The target was a DUF424 domain-containing protein from Archaea.

Target sequence: MIAKIHEIDYRTILAVCDKEHLGKEFEEGEIFFKVSERFYKGKEVTKKELEELLQQADSINLFGNKCVEVALNQKLISEKNIILIKGIKHAQIYRV

Starting antibody Fv, with its heavy (H:) and light (L:) chains each numbered sequentially: VH: EVQLVESGGGLIQPGGSLRLSCSASEFDLSWFSMTWVRQAPGKGLEWVSIISTEGYTLYADSVKGRFSISRDDSRNTLYLQMNSLRAEDTAVYYCARSLNPGGGIYRSVTFDIWGQGTMVTVSS VL: QSALTQPPSASGSPGQSVTISCTGTRSDDDDKYFVSWYQQHPGKAPKLIISEDSKRQSGVPARFSGSKSGNRASLTVSGLQTEDEADYYCSSPGEGGTYPVFGTGTKVTVL

Nothing was tested at the bench, so all structures and effects on binding described here are computed predictions.

## Round 1

The starting design, the first reference, received valine in place of H:Phe27, arginine in place of H:Leu58 and aspartate in place of L:Gly97. The phenylalanine had grazed target Asp9 and the leucine target Glu30, while the glycine had no stable contact.

The result was a predicted gain, and this design became the reference. H:Arg58 formed a salt bridge with Glu30, whereas H:Val27 still only grazed Asp9 and L:Asp97 had no stable partner. Elsewhere, L:Tyr33 gained a backbone hydrogen bond to target Lys80, while the H:Asp28 salt bridge to target Arg38 and the L:Thr98 hydrogen bond to Glu30 disappeared. Pairing an exposed carboxylate with arginine plausibly helped, although no mutation was tested alone.

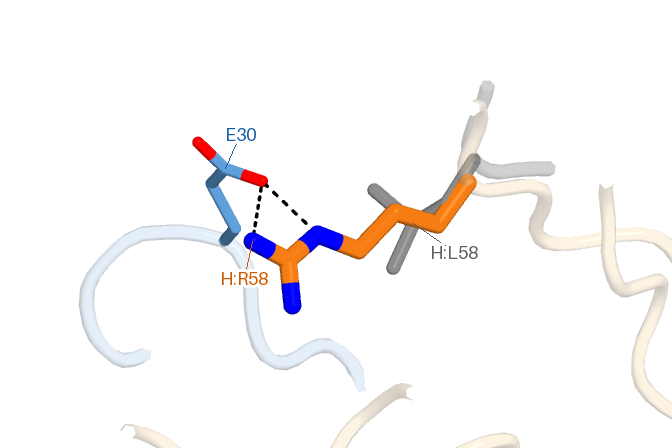
Arginine in place of H:Leu58 beside target Glu30, with the old side chain gray, the new one orange and target residues blue. Only one of the repeated predictions is pictured each time, with dashes for its possible hydrogen bonds; a bond that most other predictions lack is treated as absent in the text.

## Round 2

Leucine was tried in place of H:Pro101, which lay against target Ile8 and Ile13, together with tryptophan in place of L:Thr98, which brushed target Ile31.

Predicted binding was essentially unchanged, and neither was kept. H:Leu101 additionally reached target Phe39 and Tyr94 and made backbone hydrogen bonds to Asn61 and Tyr94, while L:Trp98 rested on Glu30. H:Leu99, however, lost its backbone hydrogen bond to target Arg11. The hydrophobic patch seemed to accommodate leucine, but the added contacts brought no net benefit.

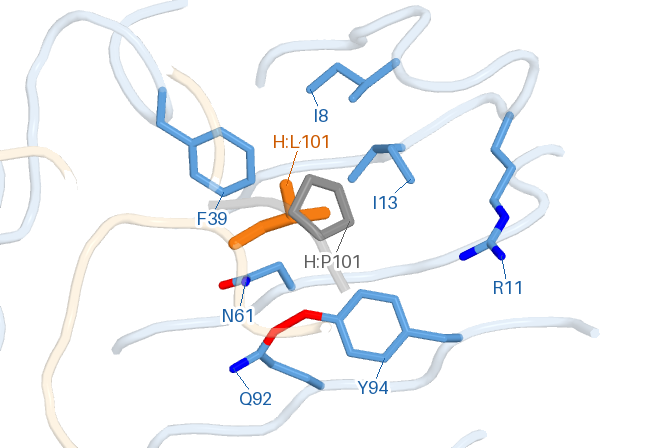
Leucine in place of H:Pro101, with target Ile8, Ile13, Phe39, Asn61 and Tyr94.

## Round 3

CDR-H3 took phenylalanine in place of H:Asn100 and serine in place of H:Arg107. The asparagine had lightly touched target Ser59, Gln92, Ile93 and Tyr94; the arginine had lain against target Ile83 and hydrogen-bonded to the Lys80 backbone.

A predicted loss followed, and the reference stood. H:Phe100 packed against Gln92, Ile93 and Tyr94, and H:Ser107 hydrogen-bonded to Gln92, but the arginine's contacts and the L:Tyr33 bond were gone. Either the shortened side chain or an awkward fit of the rigid ring could have been responsible.

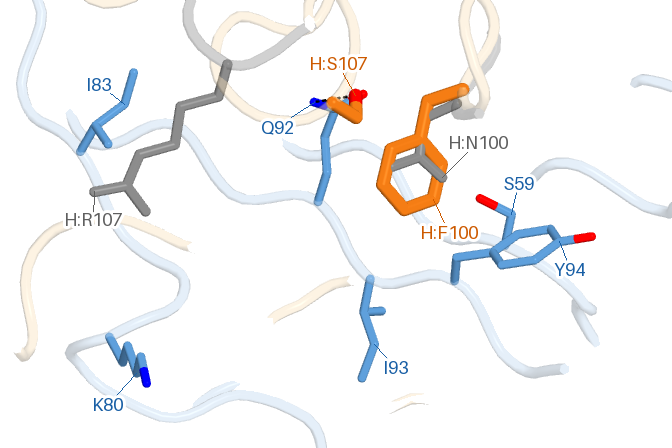
Phenylalanine in place of H:Asn100 and serine in place of H:Arg107, with target Lys80, Ile83, Gln92, Ile93 and Tyr94.

## Round 4

This round put serine in place of H:Glu54, glutamate in place of H:Leu99 and alanine in place of H:Asn100. H:Glu54 had rested on target Lys34, H:Leu99 had packed against Tyr94 and bonded through its backbone to Arg11, and H:Asn100 had skimmed the strand around Gln92.

The set was rejected as a predicted loss. H:Ser54 still met Lys34 and H:Ala100 contacted Tyr94, but H:Glu99 scarcely reached that ring and lacked the Arg11 bond. Exchanging a hydrophobic contact for a charge may have cost more than the restored H:Asp28 salt bridge returned.

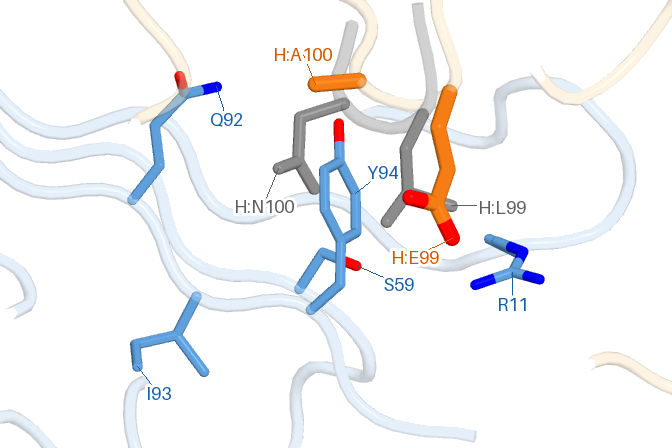
Glutamate in place of H:Leu99 and alanine in place of H:Asn100, near target Arg11, Gln92 and Tyr94.

## Round 5

Alanine in place of H:Ser30 was combined with glutamine in place of L:Thr98. The serine had hydrogen-bonded to target Arg38 through both backbone and side chain, and the threonine had brushed Ile31.

The model returned a loss, leaving the reference intact. H:Ala30 kept only the backbone bond. L:Gln98 packed against Ile31 and bonded to the backbone of target Glu30 and Phe32, which apparently did not compensate for the missing serine hydroxyl.

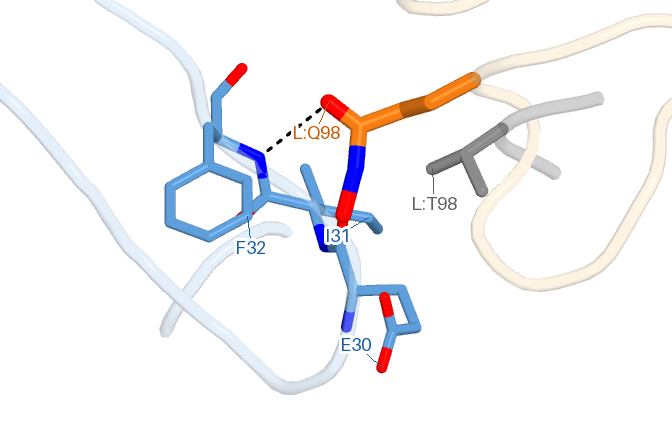
Glutamine in place of L:Thr98, with target Glu30, Ile31 and Phe32.

## Round 6

The mutations were threonine in place of H:Arg97 and tyrosine in place of L:Phe34. The arginine had formed a salt bridge with target Asp9 while sitting near the like-charged Arg11; the phenylalanine had lain against target Lys80 and Asn81.

The predicted loss was large, and both were discarded. The complex could not be modelled reliably, so no new contacts could be read. Threonine could not have maintained the salt bridge, and the tyrosine hydroxyl may have fitted poorly, but their effects were inseparable.

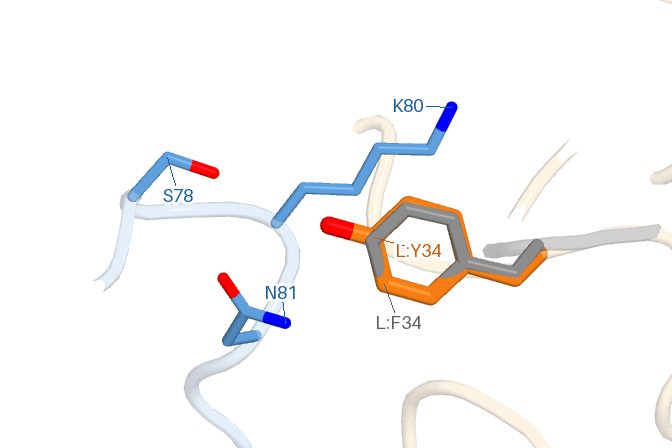
Tyrosine in place of L:Phe34, laid onto the earlier design's pose beside target Ser78, Lys80 and Asn81.

## Round 7

Lysine in place of H:Arg97, the partner of Asp9, was accompanied by aspartate in place of L:Phe34, which lay on Lys80 and Asn81, and tryptophan in place of L:Lys55, which bonded to the target Tyr94 backbone.

Predicted binding suffered a large loss, and the reference was retained. H:Lys97 preserved the salt bridge, but L:Asp34 had no stable contact, and L:Trp55 lay on target Arg95 without the backbone bond. H:Leu99 also left Tyr94. A positive charge at H:97 was thus insufficient, and the forfeited light-chain contacts were plausible causes.

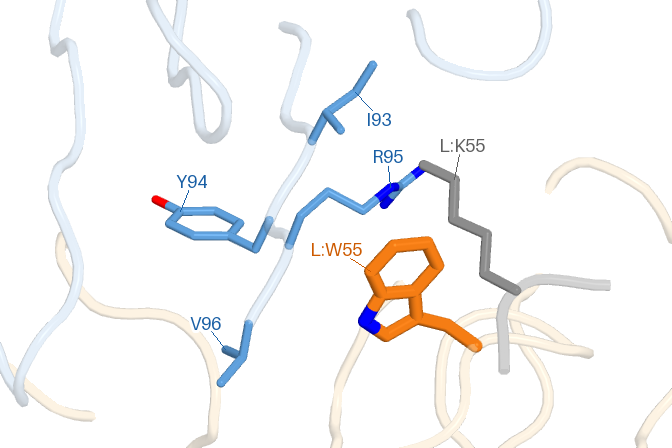
Tryptophan in place of L:Lys55, with target Ile93, Tyr94, Arg95 and Val96.

## Round 8

Next came leucine in place of H:Asp28 and aspartate in place of L:Gly96, residues that had only grazed target Arg38 and Ile31, respectively.

The prediction hardly moved, and neither was adopted. H:Leu28 made no lasting contact, while L:Asp96 lay against Glu30 with no evident penalty for the like charge. Both positions were probably peripheral.

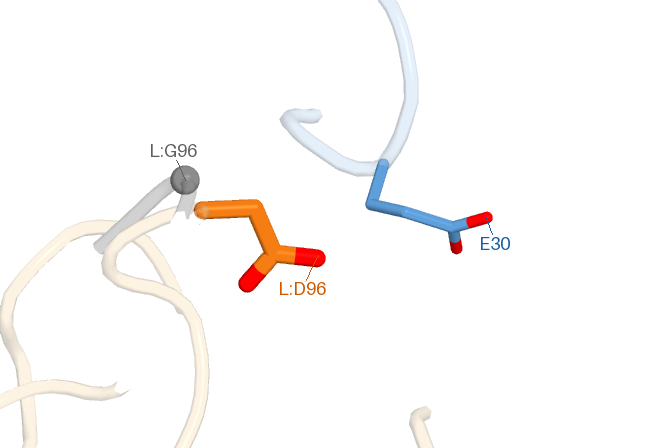
Aspartate in place of L:Gly96 beside target Glu30.

## Round 9

The variant carried phenylalanine in place of H:Trp31, histidine in place of H:Ile105 and aspartate in place of L:Tyr33. The tryptophan had covered target His6, Ile8, Arg38 and Phe39, the isoleucine had brushed Glu30, and the tyrosine had made its backbone bond to Lys80.

These mutations produced a large predicted loss and were dropped. No dependable binding pose emerged. A smaller ring may have been unable to span the surface covered by the indole, though the other mutations could also have contributed.

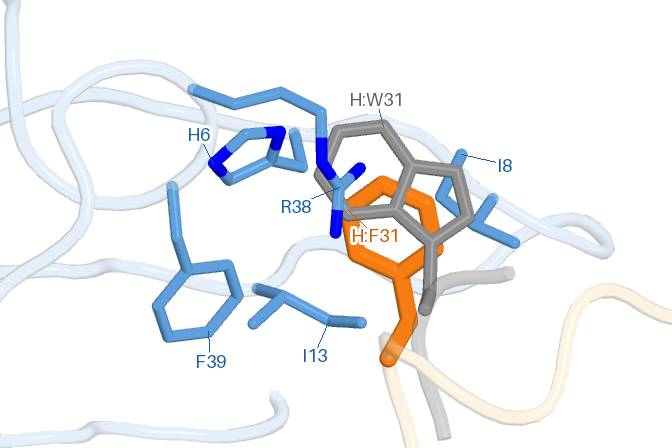
Phenylalanine in place of H:Trp31, with target His6, Ile8, Ile13, Arg38 and Phe39.

## Round 10

Leucine was introduced in place of H:Tyr56, proline in place of H:Gly102 and arginine in place of L:Lys55. The tyrosine had hydrogen-bonded to target Glu25 and packed against Phe32, the glycine had skimmed Phe39 and Asn61, and the lysine had bonded to the Tyr94 backbone.

The reference remained, as the computed loss was large. The antibody shifted on the target. H:Leu56 kept Phe32 but could not bond to Glu25, H:Pro102 pressed on Phe39, and L:Arg55 merely grazed Arg95. The missing hydrogen bonds, or proline's constraint on CDR-H3, might explain the displacement.

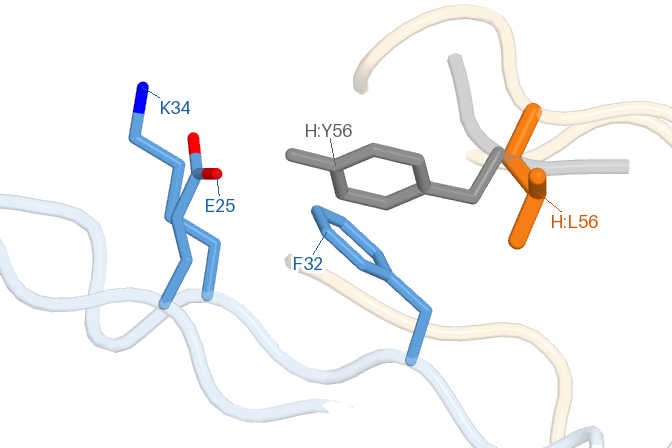
Leucine in place of H:Tyr56, with target Glu25, Phe32 and Lys34.

## Round 11

CDR-H3 received leucine in place of H:Asn100, which had loosely touched Ser59 and Gln92 to Tyr94, and arginine in place of H:Val109, which had no stable target contact.

This pair yielded a predicted gain and became the reference. H:Leu100 packed against Gln92 and Tyr94, as L:Lys55 now did against Tyr94, while H:Arg109 had no stable partner. Leucine may have suited this surface better than the larger phenylalanine or smaller alanine, but each came with other mutations, and an indirect contribution from the arginine remained possible. The L:Tyr33 bond vanished here too, making it a poor explanation for earlier losses.

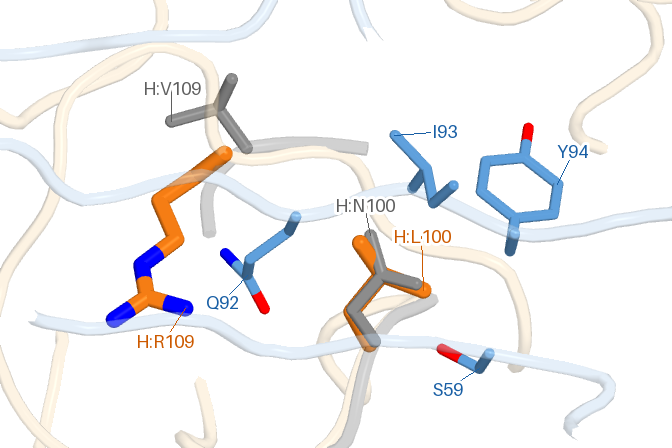
Leucine in place of H:Asn100 and arginine in place of H:Val109, with target Ser59, Gln92, Ile93 and Tyr94.

## Round 12

Serine in place of H:Thr53 and isoleucine in place of H:Thr110 altered residues without persistent target contacts.

The modelled effect was neutral, and the reference stayed. Neither new side chain engaged the target, which probably explained the tolerance. At Tyr94, packing by L:Glu52 appeared as a hydrogen bond from L:Gln57 disappeared.

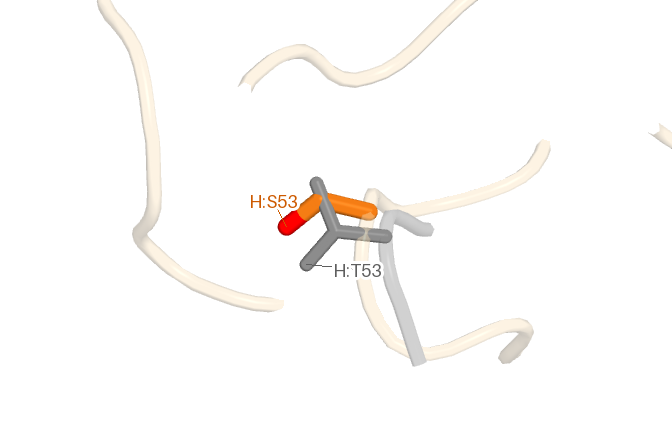
Serine in place of H:Thr53, with no target residue close enough to be drawn.

## Round 13

This design had arginine in place of H:Gly104, aspartate in place of H:Tyr106 and tyrosine in place of L:Arg56. The glycine had brushed target Phe32 and Phe33, H:Tyr106 had packed against Phe33 and His90, and L:Arg56 had grazed target Val96.

It registered a predicted loss and was set aside. H:Arg104 took over Phe33 and His90, H:Asp106 disengaged, and L:Tyr56 still only grazed Val96. H:Tyr56 also lost its Glu25 bond. Arginine was perhaps a poor substitute for a ring on this aromatic patch.

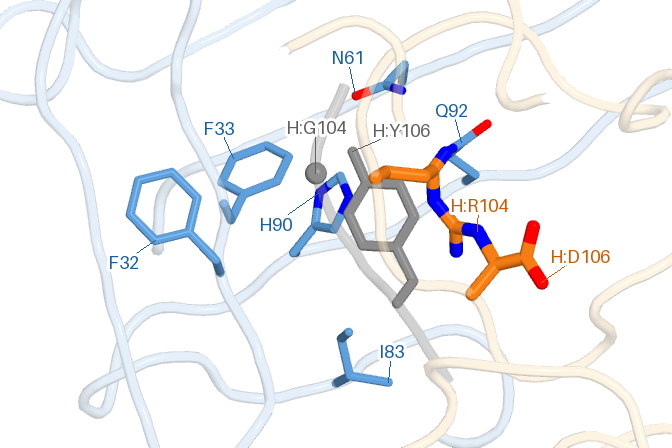
Arginine in place of H:Gly104 and aspartate in place of H:Tyr106, with target Phe32, Phe33 and His90.

## Round 14

Serine in place of H:Arg107 returned, now with proline in place of L:Gly96. In this reference, neither original residue held a stable contact.

Neither gain nor loss was predicted, and the pair was not retained. H:Ser107 brushed Gln92 and L:Pro96 brushed Glu30. The arginine appeared dispensable here, although this did not settle its role in round 3, when it had still engaged the target.

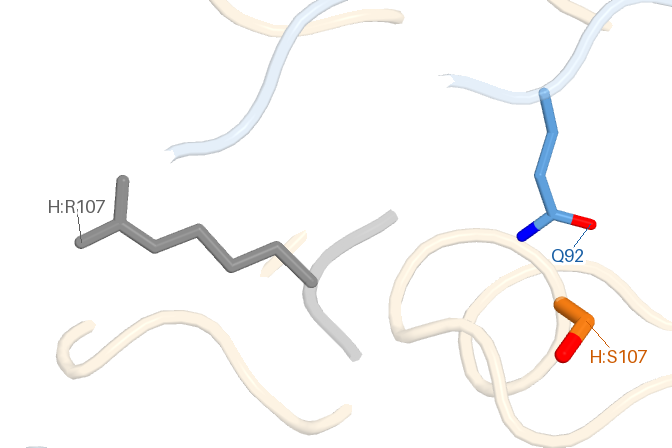
Serine in place of H:Arg107 near target Gln92, with the old binder laid onto the new pose.

## Round 15

Histidine in place of L:Gln57, which hydrogen-bonded to Tyr94, was paired with proline in place of the unengaged L:Gly96.

Predicted binding held level, so the reference was unchanged. L:His57 lost the bond, while L:Pro96 rested on Glu30. As in round 12, the glutamine's bond seemed expendable.

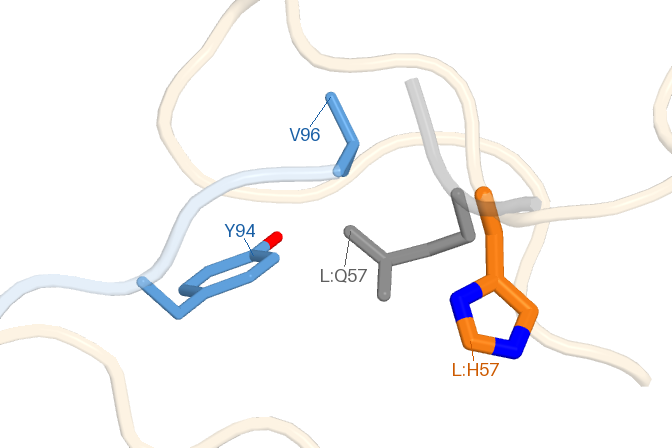
Histidine in place of L:Gln57, with target Tyr94 and Val96.

## Round 16

The round combined tyrosine in place of H:Ser30, tryptophan in place of L:Phe34 and methionine in place of L:Glu52. The serine had bonded to Arg38, the phenylalanine had lain on Lys80 and Asn81, and the glutamate had skimmed Asn81 and Tyr94.

A large predicted loss ruled the set out. The pose moved: H:Tyr30 packed against Arg38 and Phe39 and bonded to the latter's backbone, while L:Met52 lay on Val96 and L:Trp34 barely reached it. H:Trp31 left Arg38, and H:Tyr56 lost Glu25. The bulkier rings may have displaced the antibody, and new H:Glu54 bonds to target Lys34 and Asn61 did not make up the difference.

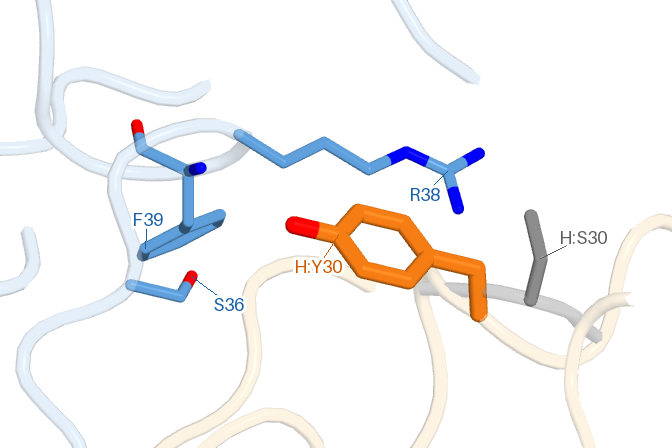
Tyrosine in place of H:Ser30, with target Ser36, Arg38 and Phe39.

## Round 17

Isoleucine in place of H:Thr110 was combined with proline in place of L:Gly96, neither original residue having a lasting target contact.

The prediction showed no appreciable change, and the reference was kept. H:Ile110 stayed unengaged and L:Pro96 lay against Glu30, consistent with the earlier tolerance at both positions.

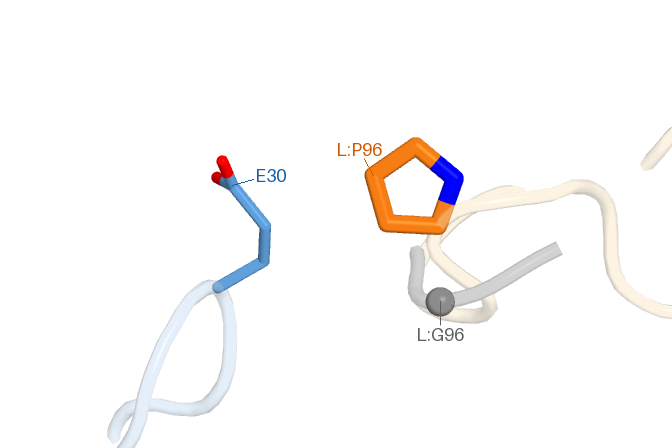
Proline in place of L:Gly96 beside target Glu30.

## The resulting design and the target's preferences

The best design came from round 11 and carried H:Val27, H:Arg58, H:Leu100, H:Arg109 and L:Asp97. It represented a predicted gain over the start, with a confidently modelled interface.

Final sequence: VH: EVQLVESGGGLIQPGGSLRLSCSASEVDLSWFSMTWVRQAPGKGLEWVSIISTEGYTRYADSVKGRFSISRDDSRNTLYLQMNSLRAEDTAVYYCARSLLPGGGIYRSRTFDIWGQGTMVTVSS VL: QSALTQPPSASGSPGQSVTISCTGTRSDDDDKYFVSWYQQHPGKAPKLIISEDSKRQSGVPARFSGSKSGNRASLTVSGLQTEDEADYYCSSPGEGDTYPVFGTGTKVTVL

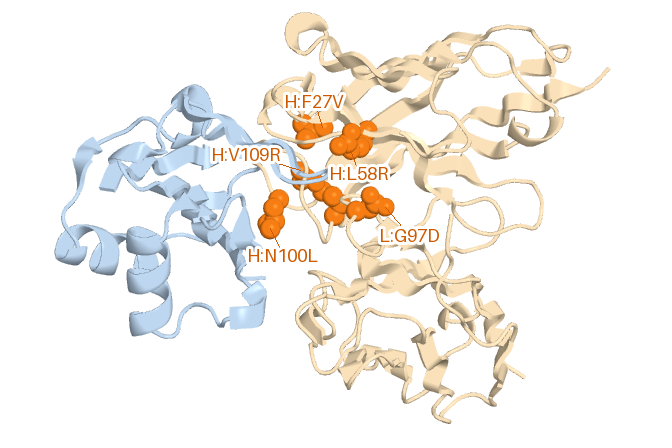
The final complex, with the target pale blue, the binder pale orange and side chains differing from the start as orange spheres.

The predictions favored aromatic and aliphatic side chains over the target's hydrophobic surfaces: H:Trp31 across His6, Ile8, Arg38 and Phe39, H:Pro101 on Ile8 and Ile13, H:Tyr106 on Phe33 and His90, and leucines at H:99 and H:100 against Tyr94. Around these, they favored positive charges at H:58 and H:97 for target Glu30 and Asp9, a small hydroxyl at H:30 for Arg38, and tyrosine at H:56 to serve both Glu25 and Phe32. In the light chain, they favored L:Phe34 against Lys80 and Asn81 and L:Lys55 at the Tyr94 backbone; every variant replacing either showed a large predicted loss.

The predictions argued against acidic residues at H:99 or H:106, a smaller ring at H:31 and added bulk at H:30, whereas H:53, H:110, L:57 and L:96 tolerated the changes tried. Because mutations always came in groups, these preferences remained inferences, but preserving the established contacts generally fared better than trading them for new ones.